# Side-chain swaps in an antibody against a phage head-tail adaptor

The target is a predicted SPP1 family phage head-tail adaptor from Oxalobacteraceae, possibly a single domain of it. The site lies mostly on its β-strands, with some loop residues.

Target sequence: MTMNHRFTLLQPNTARDAAGQRERGFELVGERWGDVLFQTGAETMRANTEVVIKRCSIRANYDPAVNESWRARYLGVEYEIKSAVPDSKDRRKMFLVCESVK

The binder is an antibody Fv with a heavy chain (HC) and a light chain (LC).

Starting sequences: VH: EVKLVESGGGLVKPGGSLKLSCAASGFSLSKHSMSWVRQTADKRLEWVASIVNETEIHYSGSVKGRFTISRDIARNILYLQMSSLRSEDTAMYYCARIFPVDDARAHWGQGTLVTVSS VL: DVVVTQTPLSLPVSLGDQASISCRSSEVLLDEEGVHYIEWYLQKPGQSPKLLIYKVSNRAPGVPDRFSGSGSGTDFTLKISRVEAEDLGVYYCFDSEYMPPKFGGGTKLEIK

A model of the two together, with the target as the first chain:
């Protein structure tokens, strides 16, 4: 397995507005390299509109700060992280299960 | 203003060791992936190593097992520990920020020359 | 590993000429967008490399608009619409999409 695909991590904004509330949206964390695997065949989910949802799994180096509130960006497409768990076979790695936002 | 200043280059015999340093100012090393890139006399550029953080470090195949990239966040210094040096490691070594995310920025130091010769 | 092939290796020009440099990356993604991280650098004599173009076609701050990048898939081009003396040096393309990232072999832009 090679971890040679570049992707970007984003985290929820940590800044506060004038009312002291955390700002909405996401801020860039930085680039990472991992093995990005898309589901084979056609897109696996179609919403009640004509939106096409892409799904992928990213195997990356373990980073304990990364969690399901974060997002990934790959080839210009932003993904929600639905699951962020250590690889049980190699705890230096983790899996990010991802769905496109749109 | 972003600055990267390399030091520690010099002449060393094959099989020897050398530690390069890169003092960074104008930004925090903890916030950016940092890299070493080398340039041989024929002007070819070769990526050597990168550190994203302490759990994500990458090496070119030509140096893996012989070189160690590391950083001292408190002093804002990037290091390259080179061991088992070979004549083909002779190059100008640059400290660089070469993976801009969205800010269109790449920064290279002036380089430090490493010569491996008997 | 990705192989990045740059042509020509030497490009003699007269000042005012148009110049074109090609870069080919051996890896392509099967999705519709291809390689997103192709950069172009210029190294002038006695200096370290300086970024000209990032993400295929975006000029870095301060880079004159006579420089343009284009391409898709595996084939990318840097064009200089009118060469000036300050443009002389060695040009490198850089594929930073994949690990390990790779530089092209360089193109020396020099006066005929």
């Amino acid at each position: 397995m090679t971890m040679n695909h570049r992707f970007t991590l984003l985290q929820p904004n940590t800044a506060r507005d004038a009312a002291g509330q955390r700002e909405r949206g996401f801020e860039l964390v930085g680039e990472r390299w991992g093995d990005v695997l898309f589901q084979t065949g056609a897109e696996t989910m179609r919403a009640n509109t004509e939106v096409v949802i892409k799904r992928c799994s990213i195997r990356a180096n373990y980073d304990p700060a990364v969690n399901e509130s974060w997002r990934a960006r790959y080839l210009g497409v932003e993904y929600e992280i639905k699951s962020a768990v250590p690889d049980s076979k190699d705890r230096r790695k983790m899996f990010l299960v991802c769905e496109s936002v749109k | 203003e972003v600055k990267l200043v390399e030091s520690g280059g010099g002449l060393v015999k094959p099989g020897g060791s050398l530690k390069l340093s890169c003092a960074a100012s104008g930004f925090s090393l903890s916030k950016h992936s940092m890299s070493w890139v080398r340039q041989t006399a024929d002007k070819r550029l070769e990526w050597v190593a990168s550190i994203v953080n302490e759990t994500e470090i990458h090496y070119s195949g030509s140096v893996k097992g012989r070189f160690t990239i590391s950083r001292d966040i408190a002093r804002n210094i990037l290091y390259l520990q080179m061991s088992s040096l070979r004549s083909e490691d002779t190059a100008m070594y640059y400290c660089a920020r070469i993976f801009p995310v969205d800010d269109a920025r790449a920064h290279w130091g002036q380089g430090t020359l490493v010569t491996v010769s008997s | 590993d990705v192989v990045v092939t740059q042509t020509p290796l030497s490009l003699p020009v007269s000042l005012g000429d148009q110049a074109s440099i090609s870069c080919r990356s051996s890896e392509v993604l099967l999705d519709e967008e291809g390689v997103h991280y192709i950069e172009w650098y210029l190294q002038k004599p006695g200096q370290s490399p300086k970024l000209l173009i990032y993400k295929v076609s975006n000029r870095a701050p301060g880079v004159p608009d006579r420089f343009s990048g284009s391409g898709s898939g595996t084939d990318f081009t840097l064009k200089i619409s009118r060469v000036e003396a300050e443009d002389l040096g060695v040009y490198y393309c850089f594929d930073s999409e994949y690990m390990p990232p790779k530089f092209g072999g360089g193109t020396k832009l020099e006066i005929k």

Numbering is sequential along each chain, and residues without HC or LC belong to the target. The site includes the charged R6, E31, R32, K54 and R73, the aromatic W33, and the aliphatic L28 and L75.

All structures and outcomes here are model predictions, not experimental results. Each variant is built on and compared with the current lead, initially the starting design.

## Variant 1: LC S96L

If you make LC S96L, predicted binding drops sharply. LC S96, in CDR-L3, hydrogen-bonds to R6 through both backbone and side chain. Leucine removes the hydroxyl and adds bulk, which may crowd the arginine, though the variant cannot be reliably placed on the target.

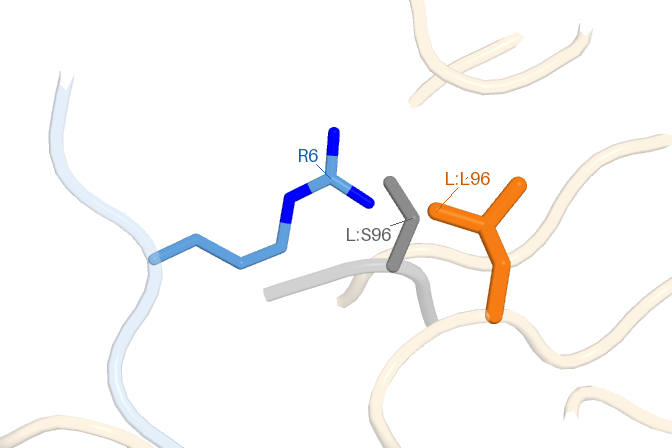
LC S96L beside R6, with the old side chain gray, the new one orange and the target blue. The close-ups each come from a single predicted structure, whose polar contacts are dashed; a bond that most other predictions lack is treated as absent in the text.

## Variant 2: LC Y37E and LC Y98R

Carrying LC Y37E and LC Y98R, the antibody is predicted to bind less readily. LC Y37 in CDR-L1 rests against R6, while LC Y98 grazes N4, H5 and W33. Trading both rings for charged side chains may cost packing, but the new pose is uncertain and neither swap is isolated.

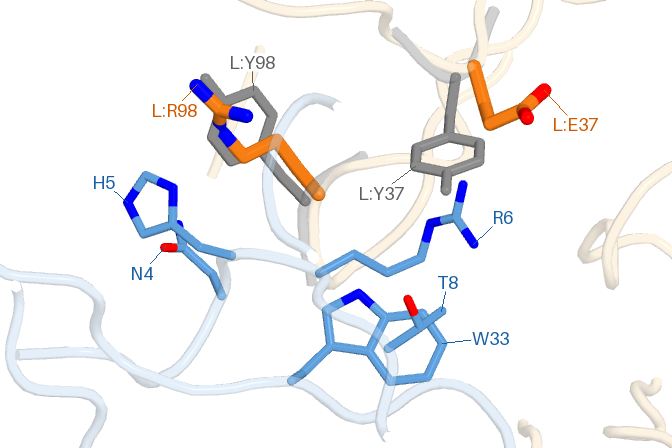
LC Y37E and LC Y98R with N4, H5, R6, T8 and W33.

## Variant 3: HC N53V and LC G34N

Swap in HC N53V and LC G34N and the antibody ends up a much weaker predicted binder, with no dependable pose. In the current lead, HC N53 only brushes R32 and D63, and LC G34 skims L75. Such light contacts do not explain the loss.

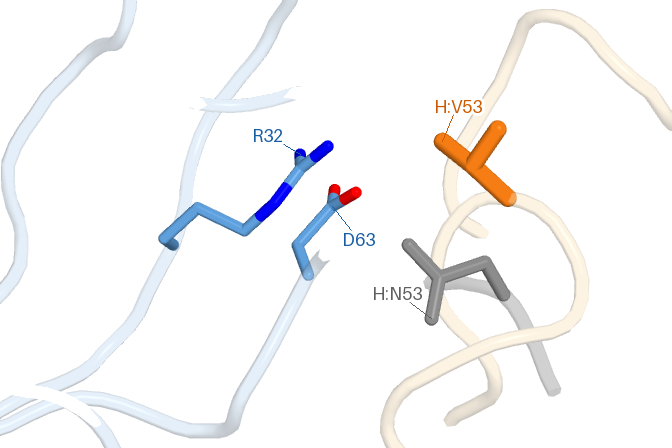
HC N53V laid onto the earlier pose, near R32 and D63.

## Variant 4: LC Y37D

Under LC Y37D, modelled binding is worse. An acid might seem a natural partner for R6, but aspartate is short and lacks the broad face that tyrosine lays against it. No clear pose emerges. Both variants with an acid here lose ground, suggesting that charge cannot replace the ring.

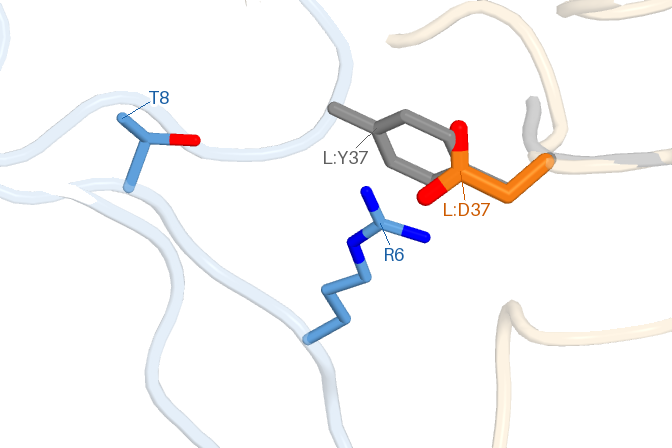
LC Y37D laid onto the earlier pose, near R6 and T8.

## Variant 5: HC F99Q and LC L29M

For the variant with HC F99Q and LC L29M, predicted affinity falls. HC F99 in CDR-H3 nestles against R6, E31 and W33, whereas LC L29 just reaches H5, Y74 and L75. Losing the ring is a plausible cause, but the swaps come together and the new contacts are unresolved.

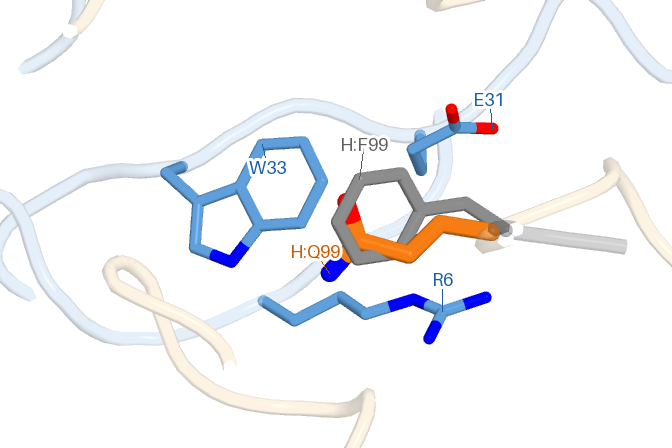
HC F99Q laid onto the earlier pose, with R6, E31 and W33.

## Variant 6: HC V52A

If you make HC V52A, computed binding goes down steeply. HC V52 in CDR-H2 sits against R32, whose long stem offers nonpolar surface. The variant has no trustworthy pose, but alanine is probably too small to fill the valine's space.

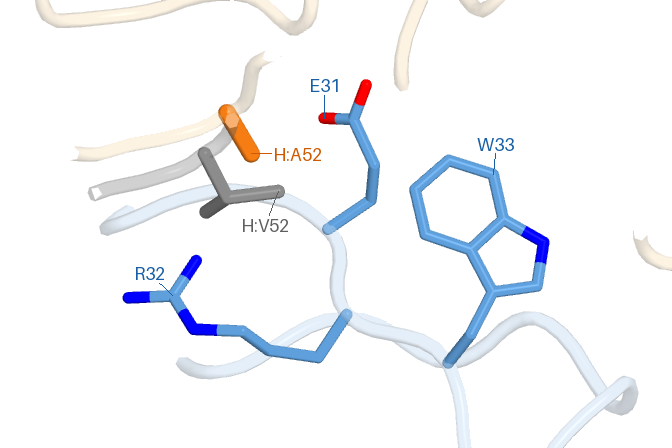
HC V52A with E31, R32 and W33.

## Variant 7: HC F99Y

With HC F99Y, the antibody is expected to bind less readily. The swap adds only a hydroxyl to the ring lying against R6, E31 and W33. That group may lack room or a hydrogen-bond partner, although the pose is too uncertain to tell.

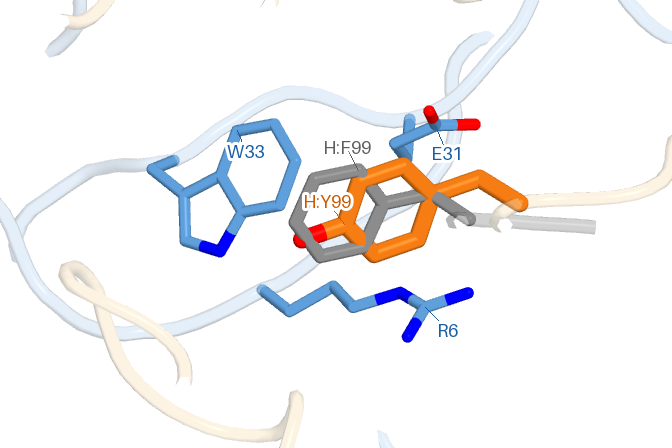
HC F99Y with R6, E31 and W33.

## Variant 8: LC L29N

Swap in LC L29N and the antibody is predicted to bind much like the current lead. Leucine lightly touches H5, Y74 and L75, and asparagine still grazes H5 and Y74. Such a peripheral position apparently tolerates a polar residue of similar size. The swap is not kept.

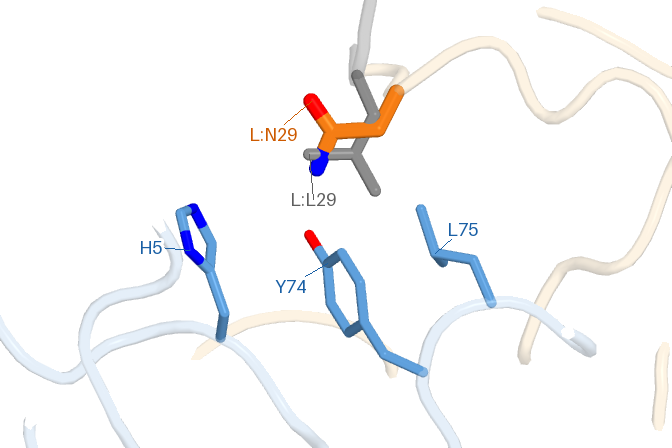
LC L29N with H5, Y74 and L75.

## Variant 9: HC T55L and HC D102M

Under HC T55L and HC D102M, predicted binding is far worse. HC T55 hydrogen-bonds to the backbone of Y62, and HC D102 forms a salt bridge with R73. The nonpolar replacements cannot reproduce these interactions, and the complex becomes poorly defined. Either loss could contribute.

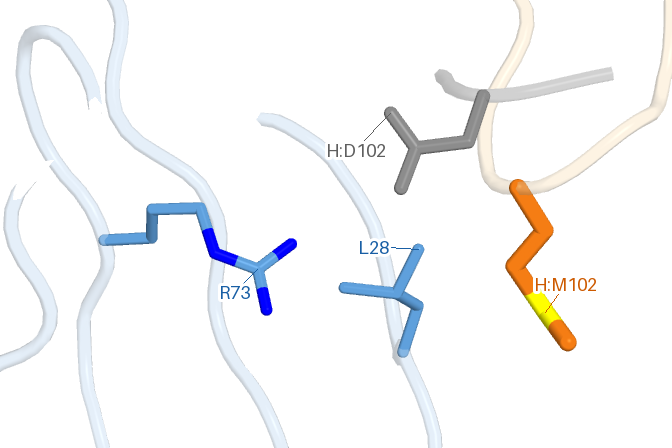
HC D102M with L28 and R73.

## Variant 10: LC E97N and LC Y98F

For the variant with LC E97N and LC Y98F, predicted affinity rises, and it becomes the current lead. LC E97 shares a backbone-to-backbone hydrogen bond with R6, while LC N97 only brushes N4, H5 and R6. LC F98 grazes N4, H5 and W33, just as tyrosine does.

These contacts do not explain the gain, and neither swap can take the credit alone. Shedding a charge and a hydroxyl may let the antibody settle differently: in this lead, LC L29 leans on L75 and HC D102 on L28.

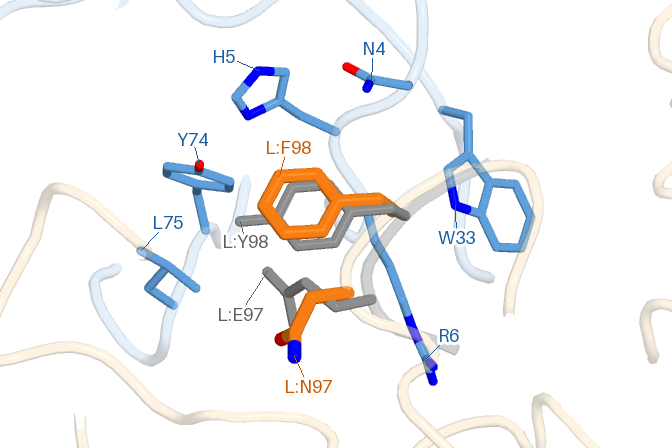
LC E97N and LC Y98F with N4, H5, R6, W33, Y74 and L75.

## Variant 11: HC V52H

If you make HC V52H in the new lead, predicted binding drops sharply. A larger, more polar ring replaces the valine against R32, and no reliable pose remains. Since alanine also fares badly, this spot seems to need a nonpolar side chain close to valine's size.

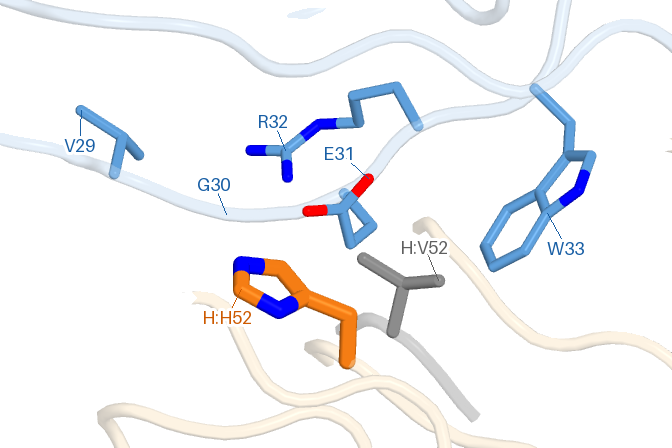
HC V52H with V29, G30, E31, R32 and W33.

## Variant 12: HC N53E and HC V101H

Bearing HC N53E and HC V101H, the antibody is modelled to bind far less readily. HC N53 hardly meets R32, while HC V101 fits against L28 and G30. Histidine may suit that nonpolar patch poorly, but both variants that alter HC N53 lose heavily too. Without a settled pose, the cause stays open.

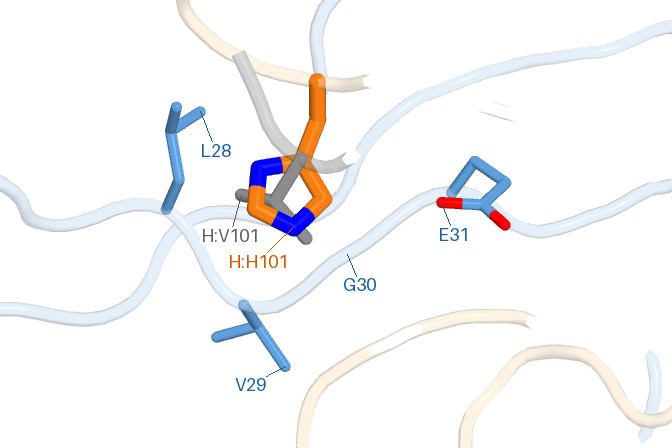
HC V101H laid onto the earlier pose, with L28, V29, G30 and E31.

## Variant 13: HC D102N and LC F98W

Swap in HC D102N and LC F98W and you get a weaker predicted binder. LC W98 presses on H5, which phenylalanine only grazes, but HC N102 leaves L28 and finds no lasting partner. Elsewhere, HC S33 loses its hydrogen bond to E31. The extra packing apparently fails to offset these losses.

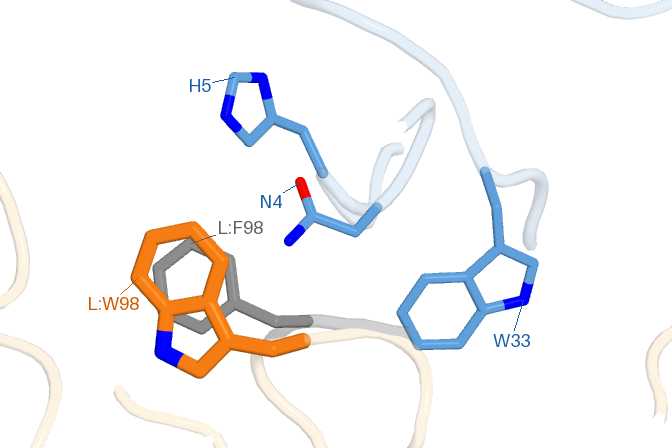
LC F98W with N4, H5 and W33.

## Variant 14: HC F99Y and LC L29G

Under HC F99Y and LC L29G, computed binding is far worse. HC Y99 keeps the ring's contacts with R6, E31 and W33, while LC G29 gives up leucine's packing against L75. Tyrosine alone is unfavorable in the starting design, and glycine may deepen the loss by removing a contact and loosening CDR-L1.

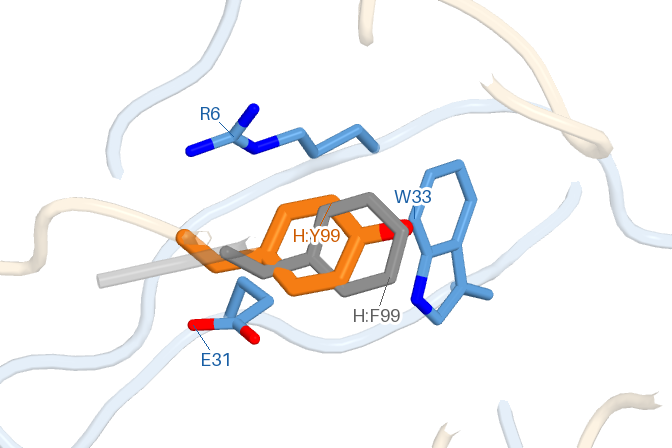
HC F99Y beside R6, E31 and W33.

## Variant 15: HC T55S and LC Y37K

For the variant with HC T55S and LC Y37K, expected affinity falls steeply. HC T55 now only skims N61 and Y62, while LC Y37 still lies against R6. Lysine would put a positive charge beside that arginine, a likely penalty, although the pose is unclear and the serine may contribute.

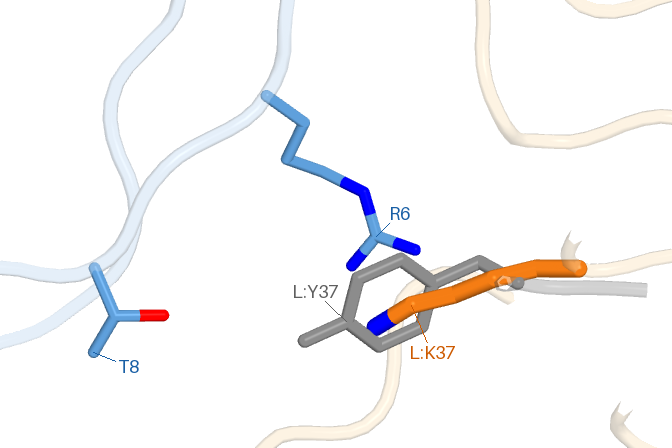
LC Y37K with R6 and T8.

## Variant 16: HC N53L and LC D31A

If you make HC N53L and LC D31A, predicted binding goes down. The salt bridge from LC D31 to K54 gives way to alanine packing against L75, and LC E32 pairs with K54 instead. HC L53 stays peripheral, brushing D63 as well as R32.

Meanwhile, HC V52 loses its packing against R32, and HC D102 against L28. A substitute salt bridge seems insufficient when the fit loosens elsewhere.

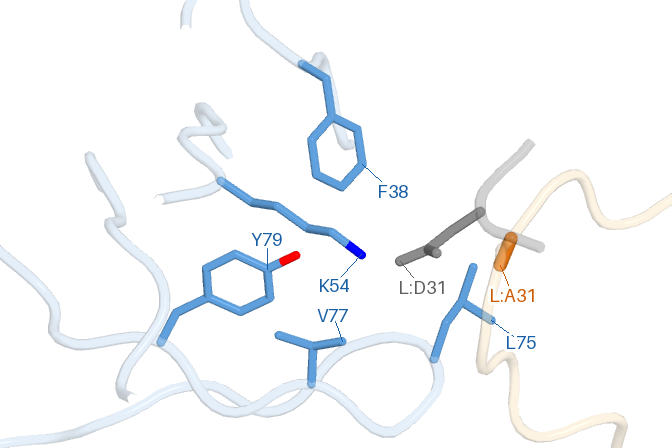
LC D31A with F38, K54, L75, V77 and Y79.

## Variant 17: HC P100I

With HC P100I, the antibody is predicted to bind more readily, and the swap joins the current lead. Proline's faint contact with R6 becomes a hydrogen bond from the isoleucine backbone, though HC D102 stops packing against L28.

Proline also makes a backbone bond to R6 in the starting design, so this is a recovered contact. Removing its ring constraint may help CDR-H3 present its backbone to the arginine.

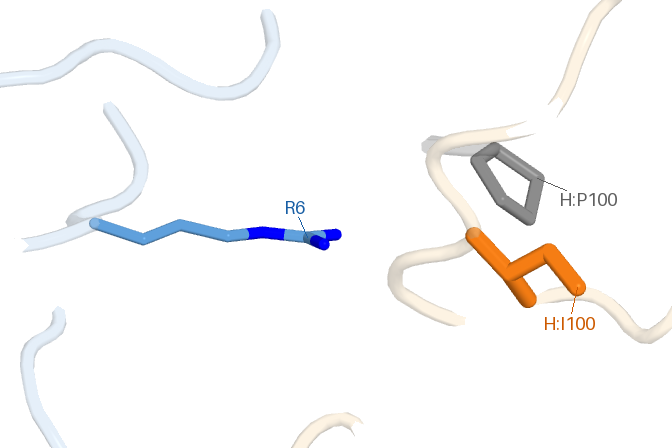
HC P100I with R6.

## Variant 18: LC S96T

Swap in LC S96T and the antibody ends up a weaker predicted binder, so serine stays. Threonine keeps the backbone and side-chain hydrogen bonds to R6, leaving the loss unexplained by contacts. Together with the larger drop for leucine, it suggests there is little room for even an extra methyl group.

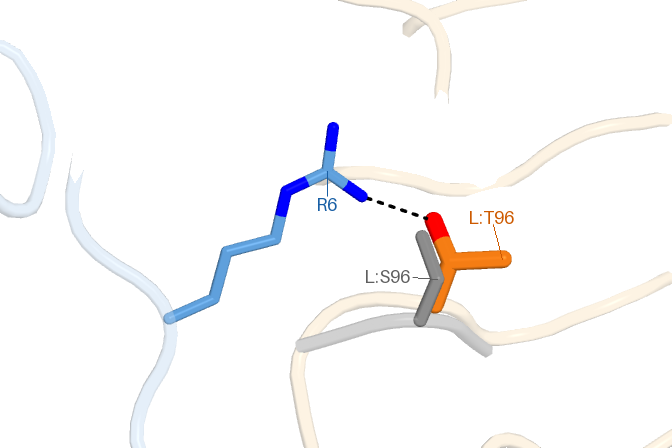
LC S96T with R6.

## The final design

The best design is variant 17, which carries LC E97N, LC Y98F and HC P100I. Its predicted binding is far better than the starting design's, and its interface is modelled with moderate confidence.

Final sequences: VH: EVKLVESGGGLVKPGGSLKLSCAASGFSLSKHSMSWVRQTADKRLEWVASIVNETEIHYSGSVKGRFTISRDIARNILYLQMSSLRSEDTAMYYCARIFIVDDARAHWGQGTLVTVSS VL: DVVVTQTPLSLPVSLGDQASISCRSSEVLLDEEGVHYIEWYLQKPGQSPKLLIYKVSNRAPGVPDRFSGSGSGTDFTLKISRVEAEDLGVYYCFDSNFMPPKFGGGTKLEIK

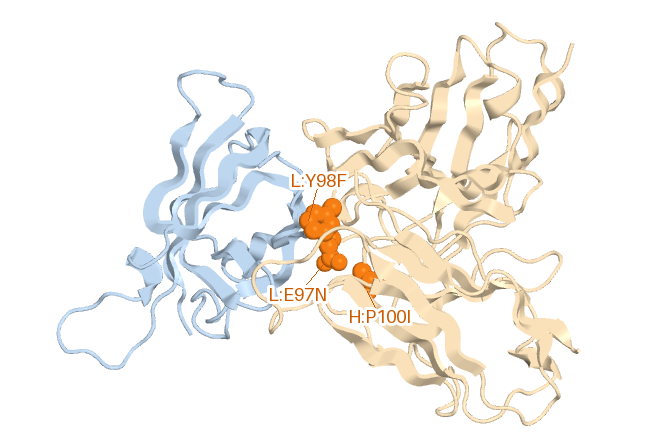
The final complex, with the target pale blue, the binder pale orange and side chains that differ from the start as orange spheres.

## What this target wants from a binder

The predictions favor surrounding R6 with aromatic rings and hydrogen bonds. HC F99 and LC Y37 supply the rings, LC S96 a small hydroxyl, and LC S96, LC N97 and HC I100 their backbones. Isoleucine is preferred to proline at HC 100. LC N97 and LC F98 are favored as a pair, with the phenylalanine resting on H5 in the final model.

Along E31 to W33, the models favor compact, nonpolar HC V52, accompanied by hydrogen bonds from HC S33 and HC E56 and packing from HC H58 and LC M99. Elsewhere, the acids HC D102 and LC D31 pair with R73 and K54, respectively. Aliphatic HC V101 meets L28, and LC L29 and LC V35 meet L75. Most of these supporting positions are never varied alone, so their individual worth is less certain.

The predictions argue against extra bulk at LC 96, charge in place of the ring at LC 37, a hydroxyl on the ring at HC 99, and alanine or histidine at HC 52. Even a lightly touching residue such as HC N53 deserves caution, since every paired swap that includes it lowers predicted binding.